Scientist: The target is an MIP18 family-like domain-containing protein from Alphaproteobacteria.

Target sequence: MSDISGKYHSLDPAILECLSDVMDPELGLSVVDLGLVYQALRTPDAVEVALTLTTRACPLGGMIVEEARERLSHRFQDASRIDVRLVWEPVWKPDFITTGGQDLLGRLRRKTF

Starting nanobody: QVQLQESGGGLVQAGGSLRLSCAASGYTFSILGMGWYRQAPGKEREFVAAIAWIGRITYADSVKGRFTISRDNAKNTVYLQMNSLKPEDTAVYYCAALLLTSTGVTRYWGQGTQVTVSS

Predicted structure:
Amino acid sequence: MSDISGKYHSLDPAILECLSDVMDPELGLSVVDLGLVYQALRTPDAVEVALTLTTRACPLGGMIVEEARERLSHRFQDASRIDVRLVWEPVWKPDFITTGGQDLLGRLRRKTF
Amino acid sequence: QVQLQESGGGLVQAGGSLRLSCAASGYTFSILGMGWYRQAPGKEREFVAAIAWIGRITYADSVKGRFTISRDNAKNTVYLQMNSLKPEDTAVYYCAALLLTSTGVTRYWGQGTQVTVSS
């Protein structure tokens, strides 16, 4: 999903593990489960993350970015640079939600029908 | 289309308590989360608390331990119990609801309820 446009690099597993604790407070799912992580690149001296949000008008963007940056800085103390940025291309779609995220939302949908 | 109606705001002395309510109506079966935000004059609207349909509850650090969010699914209503209120809690409090559709997420806002905490 994050490589749909061919614009983004691979998703580093250690970065994703760290980001799995960063939640969208309203949906109650992690940025990883929601498919919001478009880039997670680890180089010898840096961590580079590109995140999107479920909508551009989300008032939680700054909060989510700062939580991500804080957790990454704690986890990757040997990195001289932690770069977390919001990106808007490609536009996020519900299809980007991972299998785990879909299972949680599927239980909700079955309950409401 | 979802409509949200807040209630329970008012004037209270520092140290006091208030309970806000937000009743949702309309296409409520699509709501995946509800929460509270607040906005003081001259400041940006800030997150206060949310409860996701899946059950996860999240609070802003500034209100942890003093505020409690809960919901009554039968009434499609969420509550914010606000204890140990401080003058800096003074703001218009807005209820929000998130709906997931096939094309994305839509957030609906209530019209707001004023909370004023006097010293």
């Amino acid at each position: 999903m994050s490589d749909i446009s061919g614009k983004y690099h691979s998703l580093d597993p250690a970065i994703l593990e760290c980001l799995s604790d960063v939640m969208d407070p309203e949906l109650g799912l992690s940025v990883v489960d929601l498919g919001l992580v478009y880039q997670a690149l680890r180089t010898p001296d840096a961590v580079e993350v590109a995140l999107t949000l479920t909508t551009r008008a989300c008032p939680l963007g700054g909060m989510i970015v700062e939580e991500a940056r804080e957790r990454l800085s704690h986890r990757f103390q040997d990195a001289s640079r932690i770069d977390v940025r919001l990106v808007w291309e490609p536009v996020w779609k519900p299809d980007f939600i991972t299998t785990g995220g879909q299972d949680l939302l599927g239980r909700l949908r079955r309950k409401t029908f | 289309q979802v409509q949200l109606q807040e209630s329970g705001g008012g004037l209270v002395q520092a140290g006091g308590s208030l309970r806000l309510s937000c009743a949702a109506s309309g296409y409520t079966f699509s709501i995946l989360g509800m929460g509270w935000y607040r906005q003081a004059p001259g400041k940006e609207r800030e997150f206060v608390a949310a409860i996701a349909w899946i059950g996860r509850i999240t609070y802003a650090d500034s209100v942890k331990g003093r505020f409690t969010i809960s919901r009554d699914n039968a009434k499609n209503t969420v509550y914010l119990q606000m204890n140990s209120l401080k003058p800096e809690d003074t703001a218009v409090y807005y209820c929000a609801a998130l709906l997931l559709t096939s094309t994305g997420v839509t957030r609906y806002w209530g019209q707001g309820t004023q909370v004023t905490v006097s010293s």

Nothing here is measured at the bench; both structures and binding outcomes are computed predictions.

Numbering sequentially along each chain, what happens on changing the binder's alanine 52 to tyrosine and arginine 56 to asparagine, both in CDR2?

Colleague: The variant ranks far worse than the start, our baseline. Ala52 originally rests against target Leu27, and Arg56 against target Met23 and Gly28. No reliable complex emerges afterward, so crowding by tyrosine is only a guess.

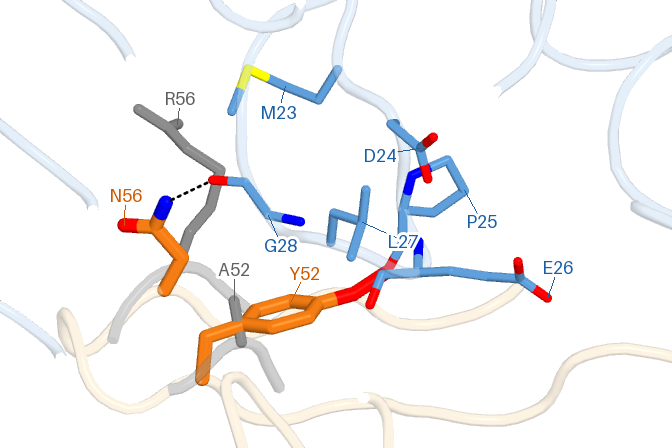
Alanine 52 to tyrosine and arginine 56 to asparagine near target Met23, Leu27 and Gly28, with old side chains gray, new ones orange and target residues blue. Dashes in these pictures mark polar contacts in a single prediction; a bond that most other predictions lack is treated as absent in the text.

Scientist: What about the binder's isoleucine 54 to valine in CDR2, with arginine 107 to tryptophan in CDR3?

Colleague: That is predicted to be very damaging. In the baseline, Ile54 touches target Gly28, while Arg107 forms a salt bridge with target Glu26 and meets Pro59. The new arrangement is uncertain, but neutral tryptophan cannot replace that charge pairing.

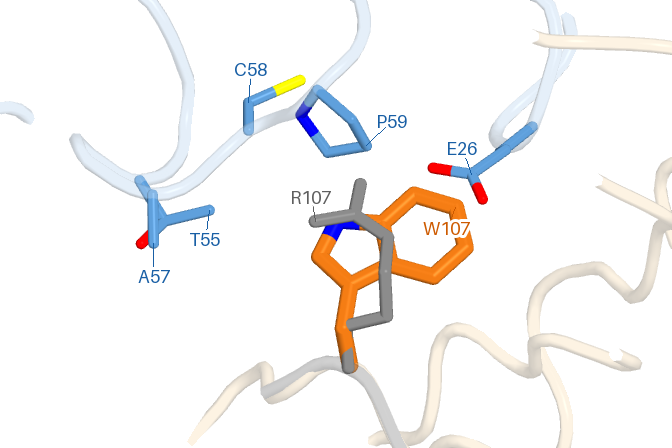
Arginine 107 to tryptophan, overlaid on the baseline pose beside target Glu26 and Pro59.

Scientist: And the binder's alanine 52 to isoleucine with arginine 107 to leucine?

Colleague: It ranks much lower, with no dependable placement. Isoleucine adds branched bulk beside target Leu27, and leucine removes the charge facing target Glu26. Either could be responsible.

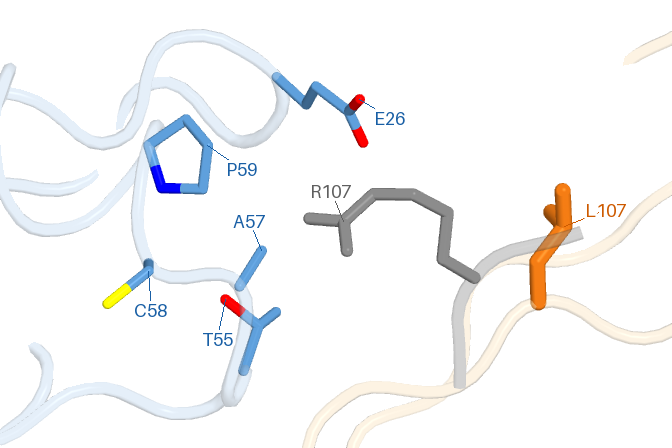
Arginine 107 to leucine near target Glu26 and Pro59.

Scientist: Suppose the binder takes threonine 58 to serine in CDR2, plus leucine 100 to isoleucine and serine 102 to aspartate in CDR3.

Colleague: These are predicted to be tolerated, ranking about level, so the baseline stays. Position 58 still meets target Pro25, 100 still lies against target Pro94, and 102 only grazes that proline either way.

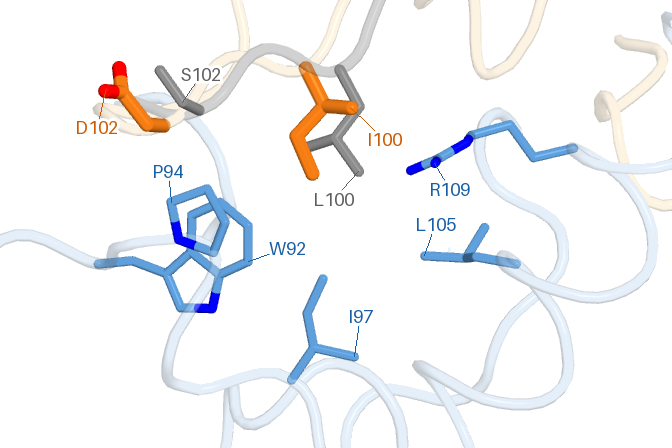
Leucine 100 to isoleucine and serine 102 to aspartate around target Trp92, Pro94 and Ile97.

Scientist: How do arginine 56 to tyrosine and threonine 58 to phenylalanine fare in the binder's CDR2?

Colleague: Together they are predicted to strengthen binding, and become the baseline. Tyr56 keeps target Met23 and Gly28 and adds Pro25; Phe58 keeps target Pro25 and adds Met63. Binder Phe47 loses Pro25. Aromatic rings plausibly suit this nonpolar patch, though neither earns separate credit.

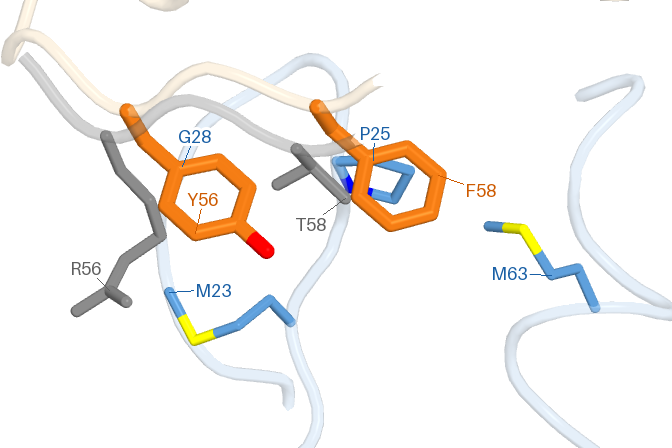
Arginine 56 to tyrosine and threonine 58 to phenylalanine with target Met23, Pro25, Gly28 and Met63.

Scientist: What if the binder combines alanine 52 to tyrosine with threonine 101 to tryptophan in CDR3?

Colleague: By the model, it is far less likely to bind, and its position is unresolved. Thr101 only brushes target Pro94, whereas Ala52 sits against target Leu27. I suspect the recurring tyrosine, without excluding tryptophan.

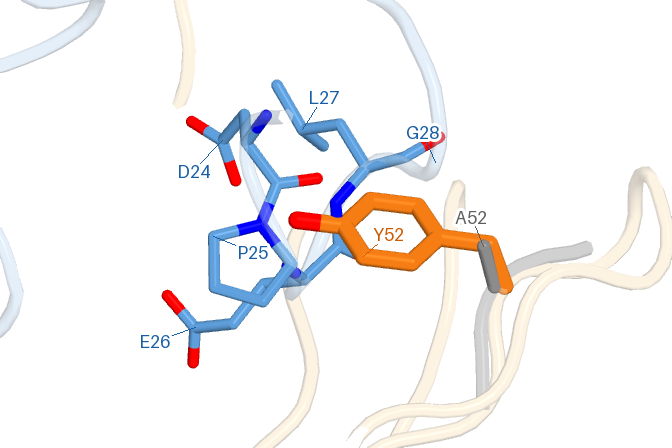
Alanine 52 to tyrosine, overlaid on the baseline pose near target Glu26 and Leu27.

Scientist: Consider the binder's tyrosine 56 to arginine, with threonine 103 to phenylalanine in CDR3.

Colleague: This ranks worse. Arg56 hydrogen-bonds to the backbone of target Gly28 but gives up Met23 and Pro25. Phe103 loses threonine's faint contact with target Trp92 and Pro94. The hydrogen bond may not repay the lost packing.

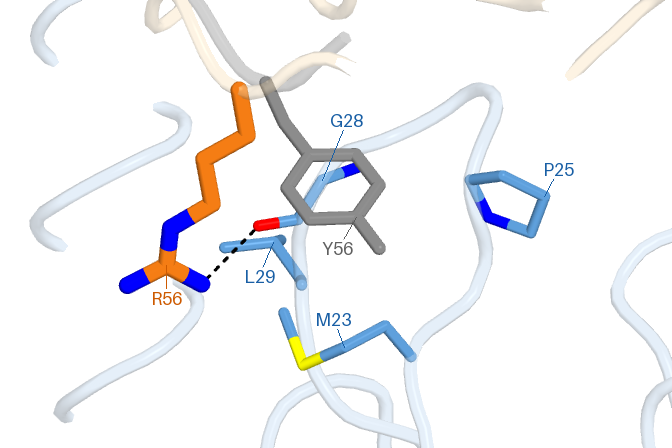
Tyrosine 56 to arginine beside target Met23, Pro25 and Gly28.

Scientist: And the binder's tyrosine 27 to phenylalanine in CDR1, with serine 102 to alanine?

Colleague: The ranking is essentially unchanged, and neither is kept. Neither ring at binder position 27 steadily engages the target, and 102 still just skims target Pro94, consistent with peripheral roles.

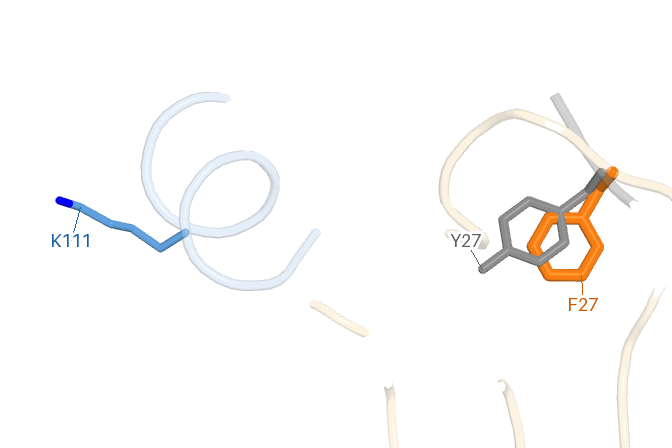
Tyrosine 27 to phenylalanine, shown with target Lys111.

Scientist: Within the binder's CDR1, what about tyrosine 27 to alanine, serine 30 to glycine and glycine 33 to leucine?

Colleague: Binding is predicted to weaken sharply, leaving no trustworthy complex. Ser30 lightly touches target Lys111, and Gly33 target Glu26. Leucine may not fit where glycine does, or losing the binder's Tyr27 may unsettle its loop.

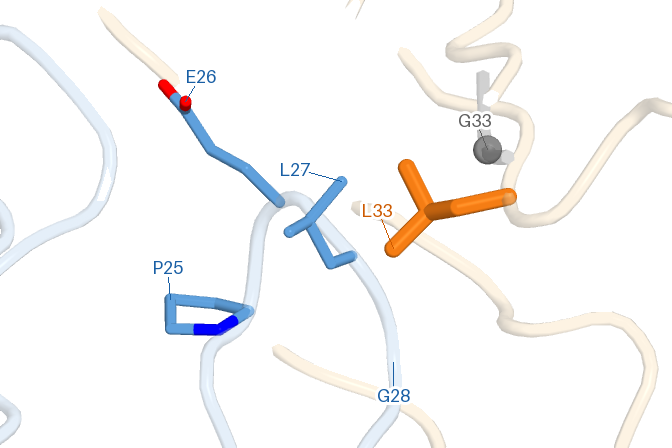
Glycine 33 to leucine near target Glu26 and Leu27.

Scientist: Take the binder's threonine 28 to methionine and glycine 33 to lysine in CDR1, with phenylalanine 58 to methionine.

Colleague: That variant ranks far lower and cannot be placed reliably. Thr28 only grazes target Lys111 and Phe113, while Phe58 covers target Pro25 and Met63. Lysine might complement target Glu26, but position 33 may lack room; the other mutations cloud that inference.

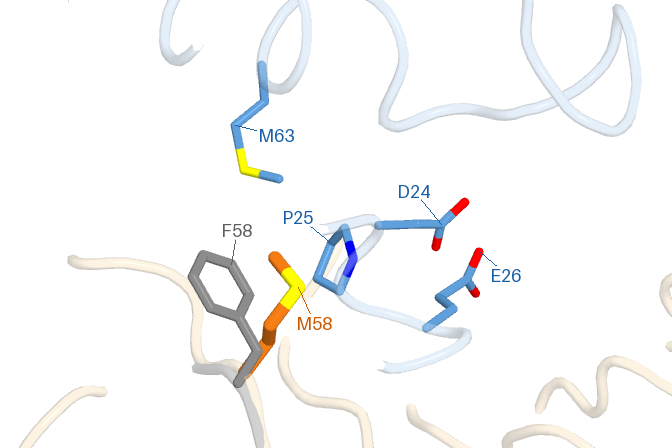
Phenylalanine 58 to methionine, overlaid on the baseline pose with target Pro25 and Met63.

Scientist: What follows from the binder's serine 30 to glycine and leucine 32 to glutamate in CDR1, plus leucine 98 to lysine in CDR3?

Colleague: The combination is predicted to be damaging. Glu32 retains target Leu27 and gains a salt bridge to Arg109. Lys98 retains packing against target Glu26 and Leu27, forms salt bridges with Asp24 and Glu26, and hydrogen-bonds to Thr54. Gly30 loses a marginal contact, and binder Val105 gains target Thr55. These contacts don't explain the decline; perhaps stripping water from the new charges costs more than pairing returns.

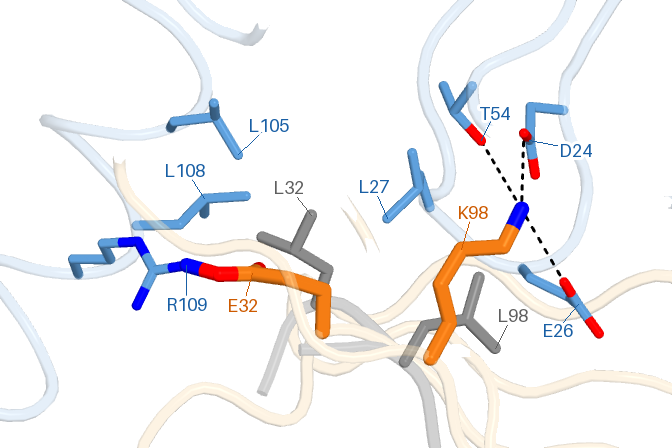
Leucine 98 to lysine and leucine 32 to glutamate among target Asp24, Glu26, Leu27, Thr54 and Arg109.

Scientist: How about the binder's tyrosine 27 to glutamate and alanine 52 to valine?

Colleague: It ranks much worse, without a credible bound structure. Since binder Tyr27 has no steady target contact, even valine may be too large against target Leu27, though glutamate could also disturb CDR1.

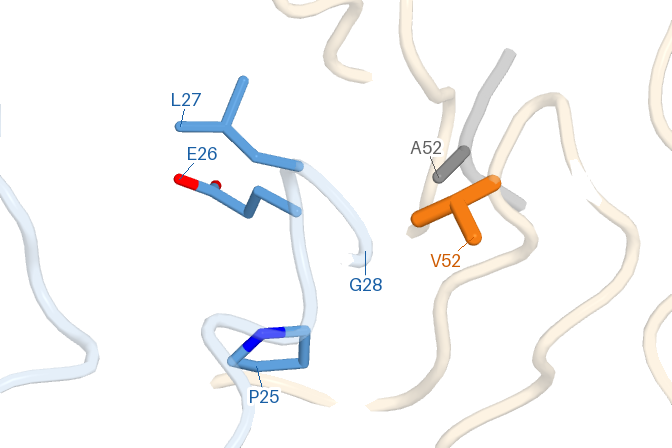
Alanine 52 to valine beside target Glu26, Leu27 and Gly28.

Scientist: And the binder's isoleucine 54 to leucine with tyrosine 56 to arginine?

Colleague: The model makes binding much less likely, with the geometry undetermined. Baseline Ile54 nestles against target Gly28, Leu29 and Leu108, and Tyr56 against target Met23, Pro25 and Gly28. The earlier variant restoring Arg56 suffers less, suggesting that branching at 54 matters too.

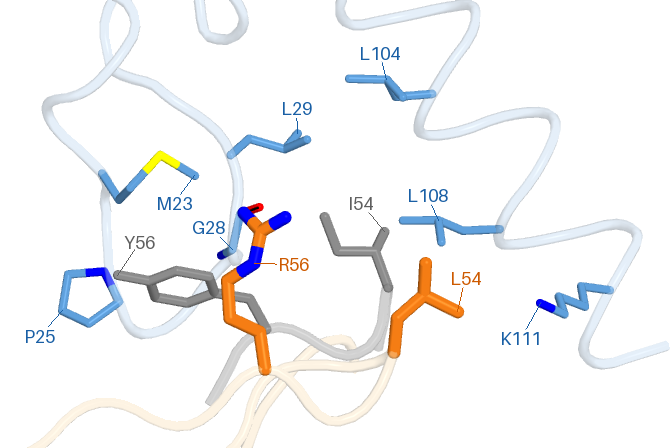
Isoleucine 54 to leucine and tyrosine 56 to arginine near target Met23, Gly28, Leu29 and Leu108.

Scientist: What about the binder's serine 30 to glycine with arginine 107 to glutamate?

Colleague: They are predicted to weaken binding greatly, and no clear complex forms. An acid replaces the salt-bridge partner of target Glu26, so repulsion seems likely. Ser30 is marginal, and an earlier Gly30 variant still docks.

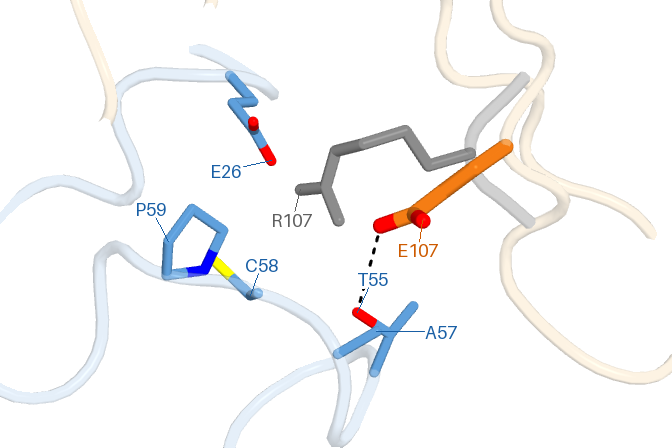
Arginine 107 to glutamate near target Glu26 and Pro59.

Scientist: Suppose the binder has phenylalanine 29 to asparagine in CDR1, with leucine 98 to proline and valine 105 to methionine in CDR3.

Colleague: This is predicted to be advantageous, and all three enter the baseline. Asn29 loses a glancing contact with target Lys111, while Pro98 preserves packing against target Glu26 and Leu27. Met105 keeps target Thr54 and trades Trp92 for Leu27. Proline may stiffen the loop while methionine extends its nonpolar reach, but their effects aren't separated.

Elsewhere, binder Phe47 and Ala50 gain target Pro25 as Tyr56 loses it, Ile54 exchanges target Leu29 for Leu104, and Phe58 leaves target Met63.

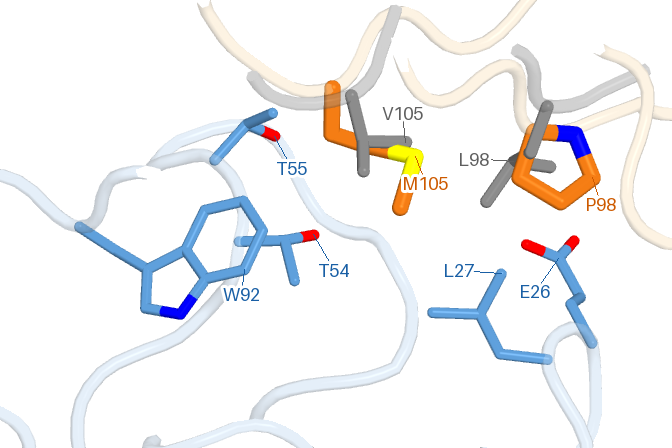
Valine 105 to methionine and leucine 98 to proline with target Glu26, Leu27, Thr54 and Trp92.

Scientist: How do the binder's leucine 32 to glutamate and alanine 52 to phenylalanine compare?

Colleague: They rank far below the baseline, with no convincing placement. Both original residues touch target Leu27, so adding charge and bulk may spoil the fit around that leucine.

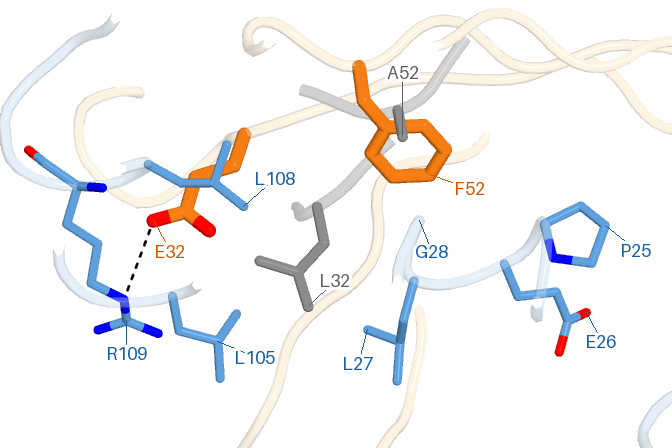
Alanine 52 to phenylalanine and leucine 32 to glutamate around target Leu27, Leu105 and Arg109.

Scientist: And the binder's phenylalanine 58 to threonine, with glycine 104 to phenylalanine in CDR3?

Colleague: The pair ranks higher and becomes the baseline. Thr58 keeps target Pro25 but drops Met23, which Phe58 reaches by this stage. Gly104 skims target Trp92 and Pro94; Phe104 skims only Pro94. Those contacts hardly explain the gain, but binder Tyr56 recovers target Pro25 and Met105 adds target Trp92, so the benefit may be indirect.

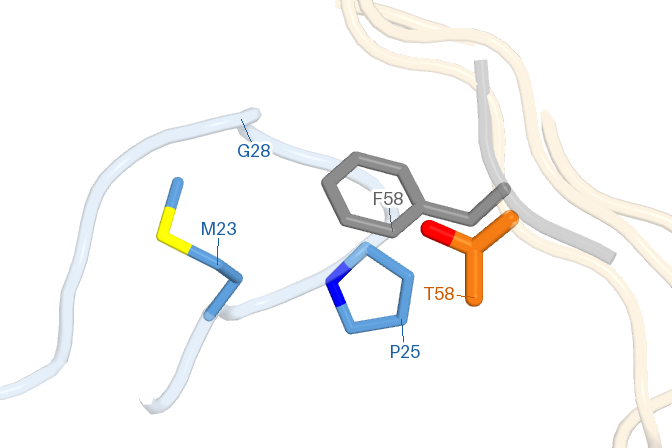
Phenylalanine 58 to threonine beside target Met23 and Pro25.

Scientist: What about the binder's proline 98 to leucine and arginine 107 to asparagine?

Colleague: That is predicted to be severely damaging, leaving the docking unsettled. Pro98 touches target Glu26 and Leu27, but so does leucine in earlier baselines. Suspicion therefore falls on losing Arg107's salt bridge to target Glu26.

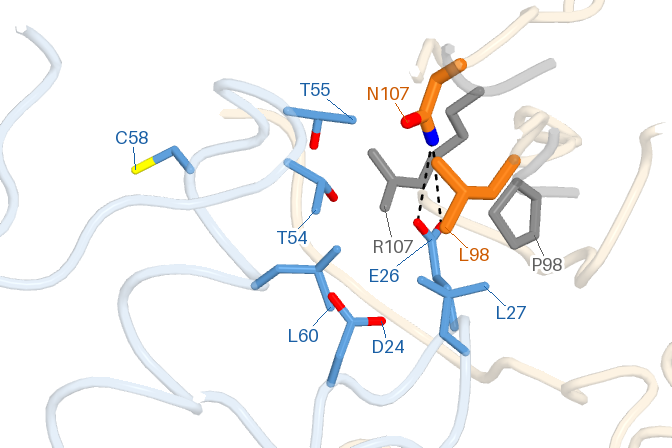
Arginine 107 to asparagine and proline 98 to leucine near target Glu26 and Leu27.

Scientist: Which design is best overall?

Colleague: The one carrying Asn29, Tyr56, Pro98, Phe104 and Met105, with Thr58 restored. It ranks far better than the start, with a confidently predicted interface.

Its sequence: QVQLQESGGGLVQAGGSLRLSCAASGYTNSILGMGWYRQAPGKEREFVAAIAWIGYITYADSVKGRFTISRDNAKNTVYLQMNSLKPEDTAVYYCAAPLLTSTFMTRYWGQGTQVTVSS

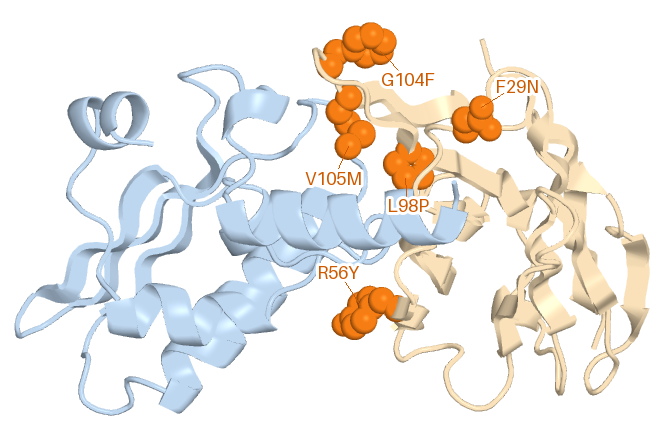
The final complex, with the target pale blue, the binder pale orange and side chains differing from the start as orange spheres.

Scientist: So what does this target want from a binder?

Colleague: The predictions favor a snug, mostly nonpolar surface around the target's Met23 to Gly28 loop, with Glu26 held by a salt bridge from binder Arg107 and a hydrogen bond from framework Tyr37. Binder Leu32, Ala52, Pro98 and Met105 surround target Leu27, while aromatic Tyr56 and the more permissive position 58 cover target Pro25.

Further hydrophobic packing comes from binder Phe47 on target Leu60 and Met63, Trp109 on Pro59, Trp53 on Leu108, Ile54 on Leu104, and Leu100 on Pro94 and Ile97.

Because the mutations come in combinations, individual lessons remain inferences. Still, the predictions favor keeping binder Arg107 and Ile54, and avoiding larger side chains at Ala52 and Gly33 or new charges at 32 and 98, even when those charges find partners.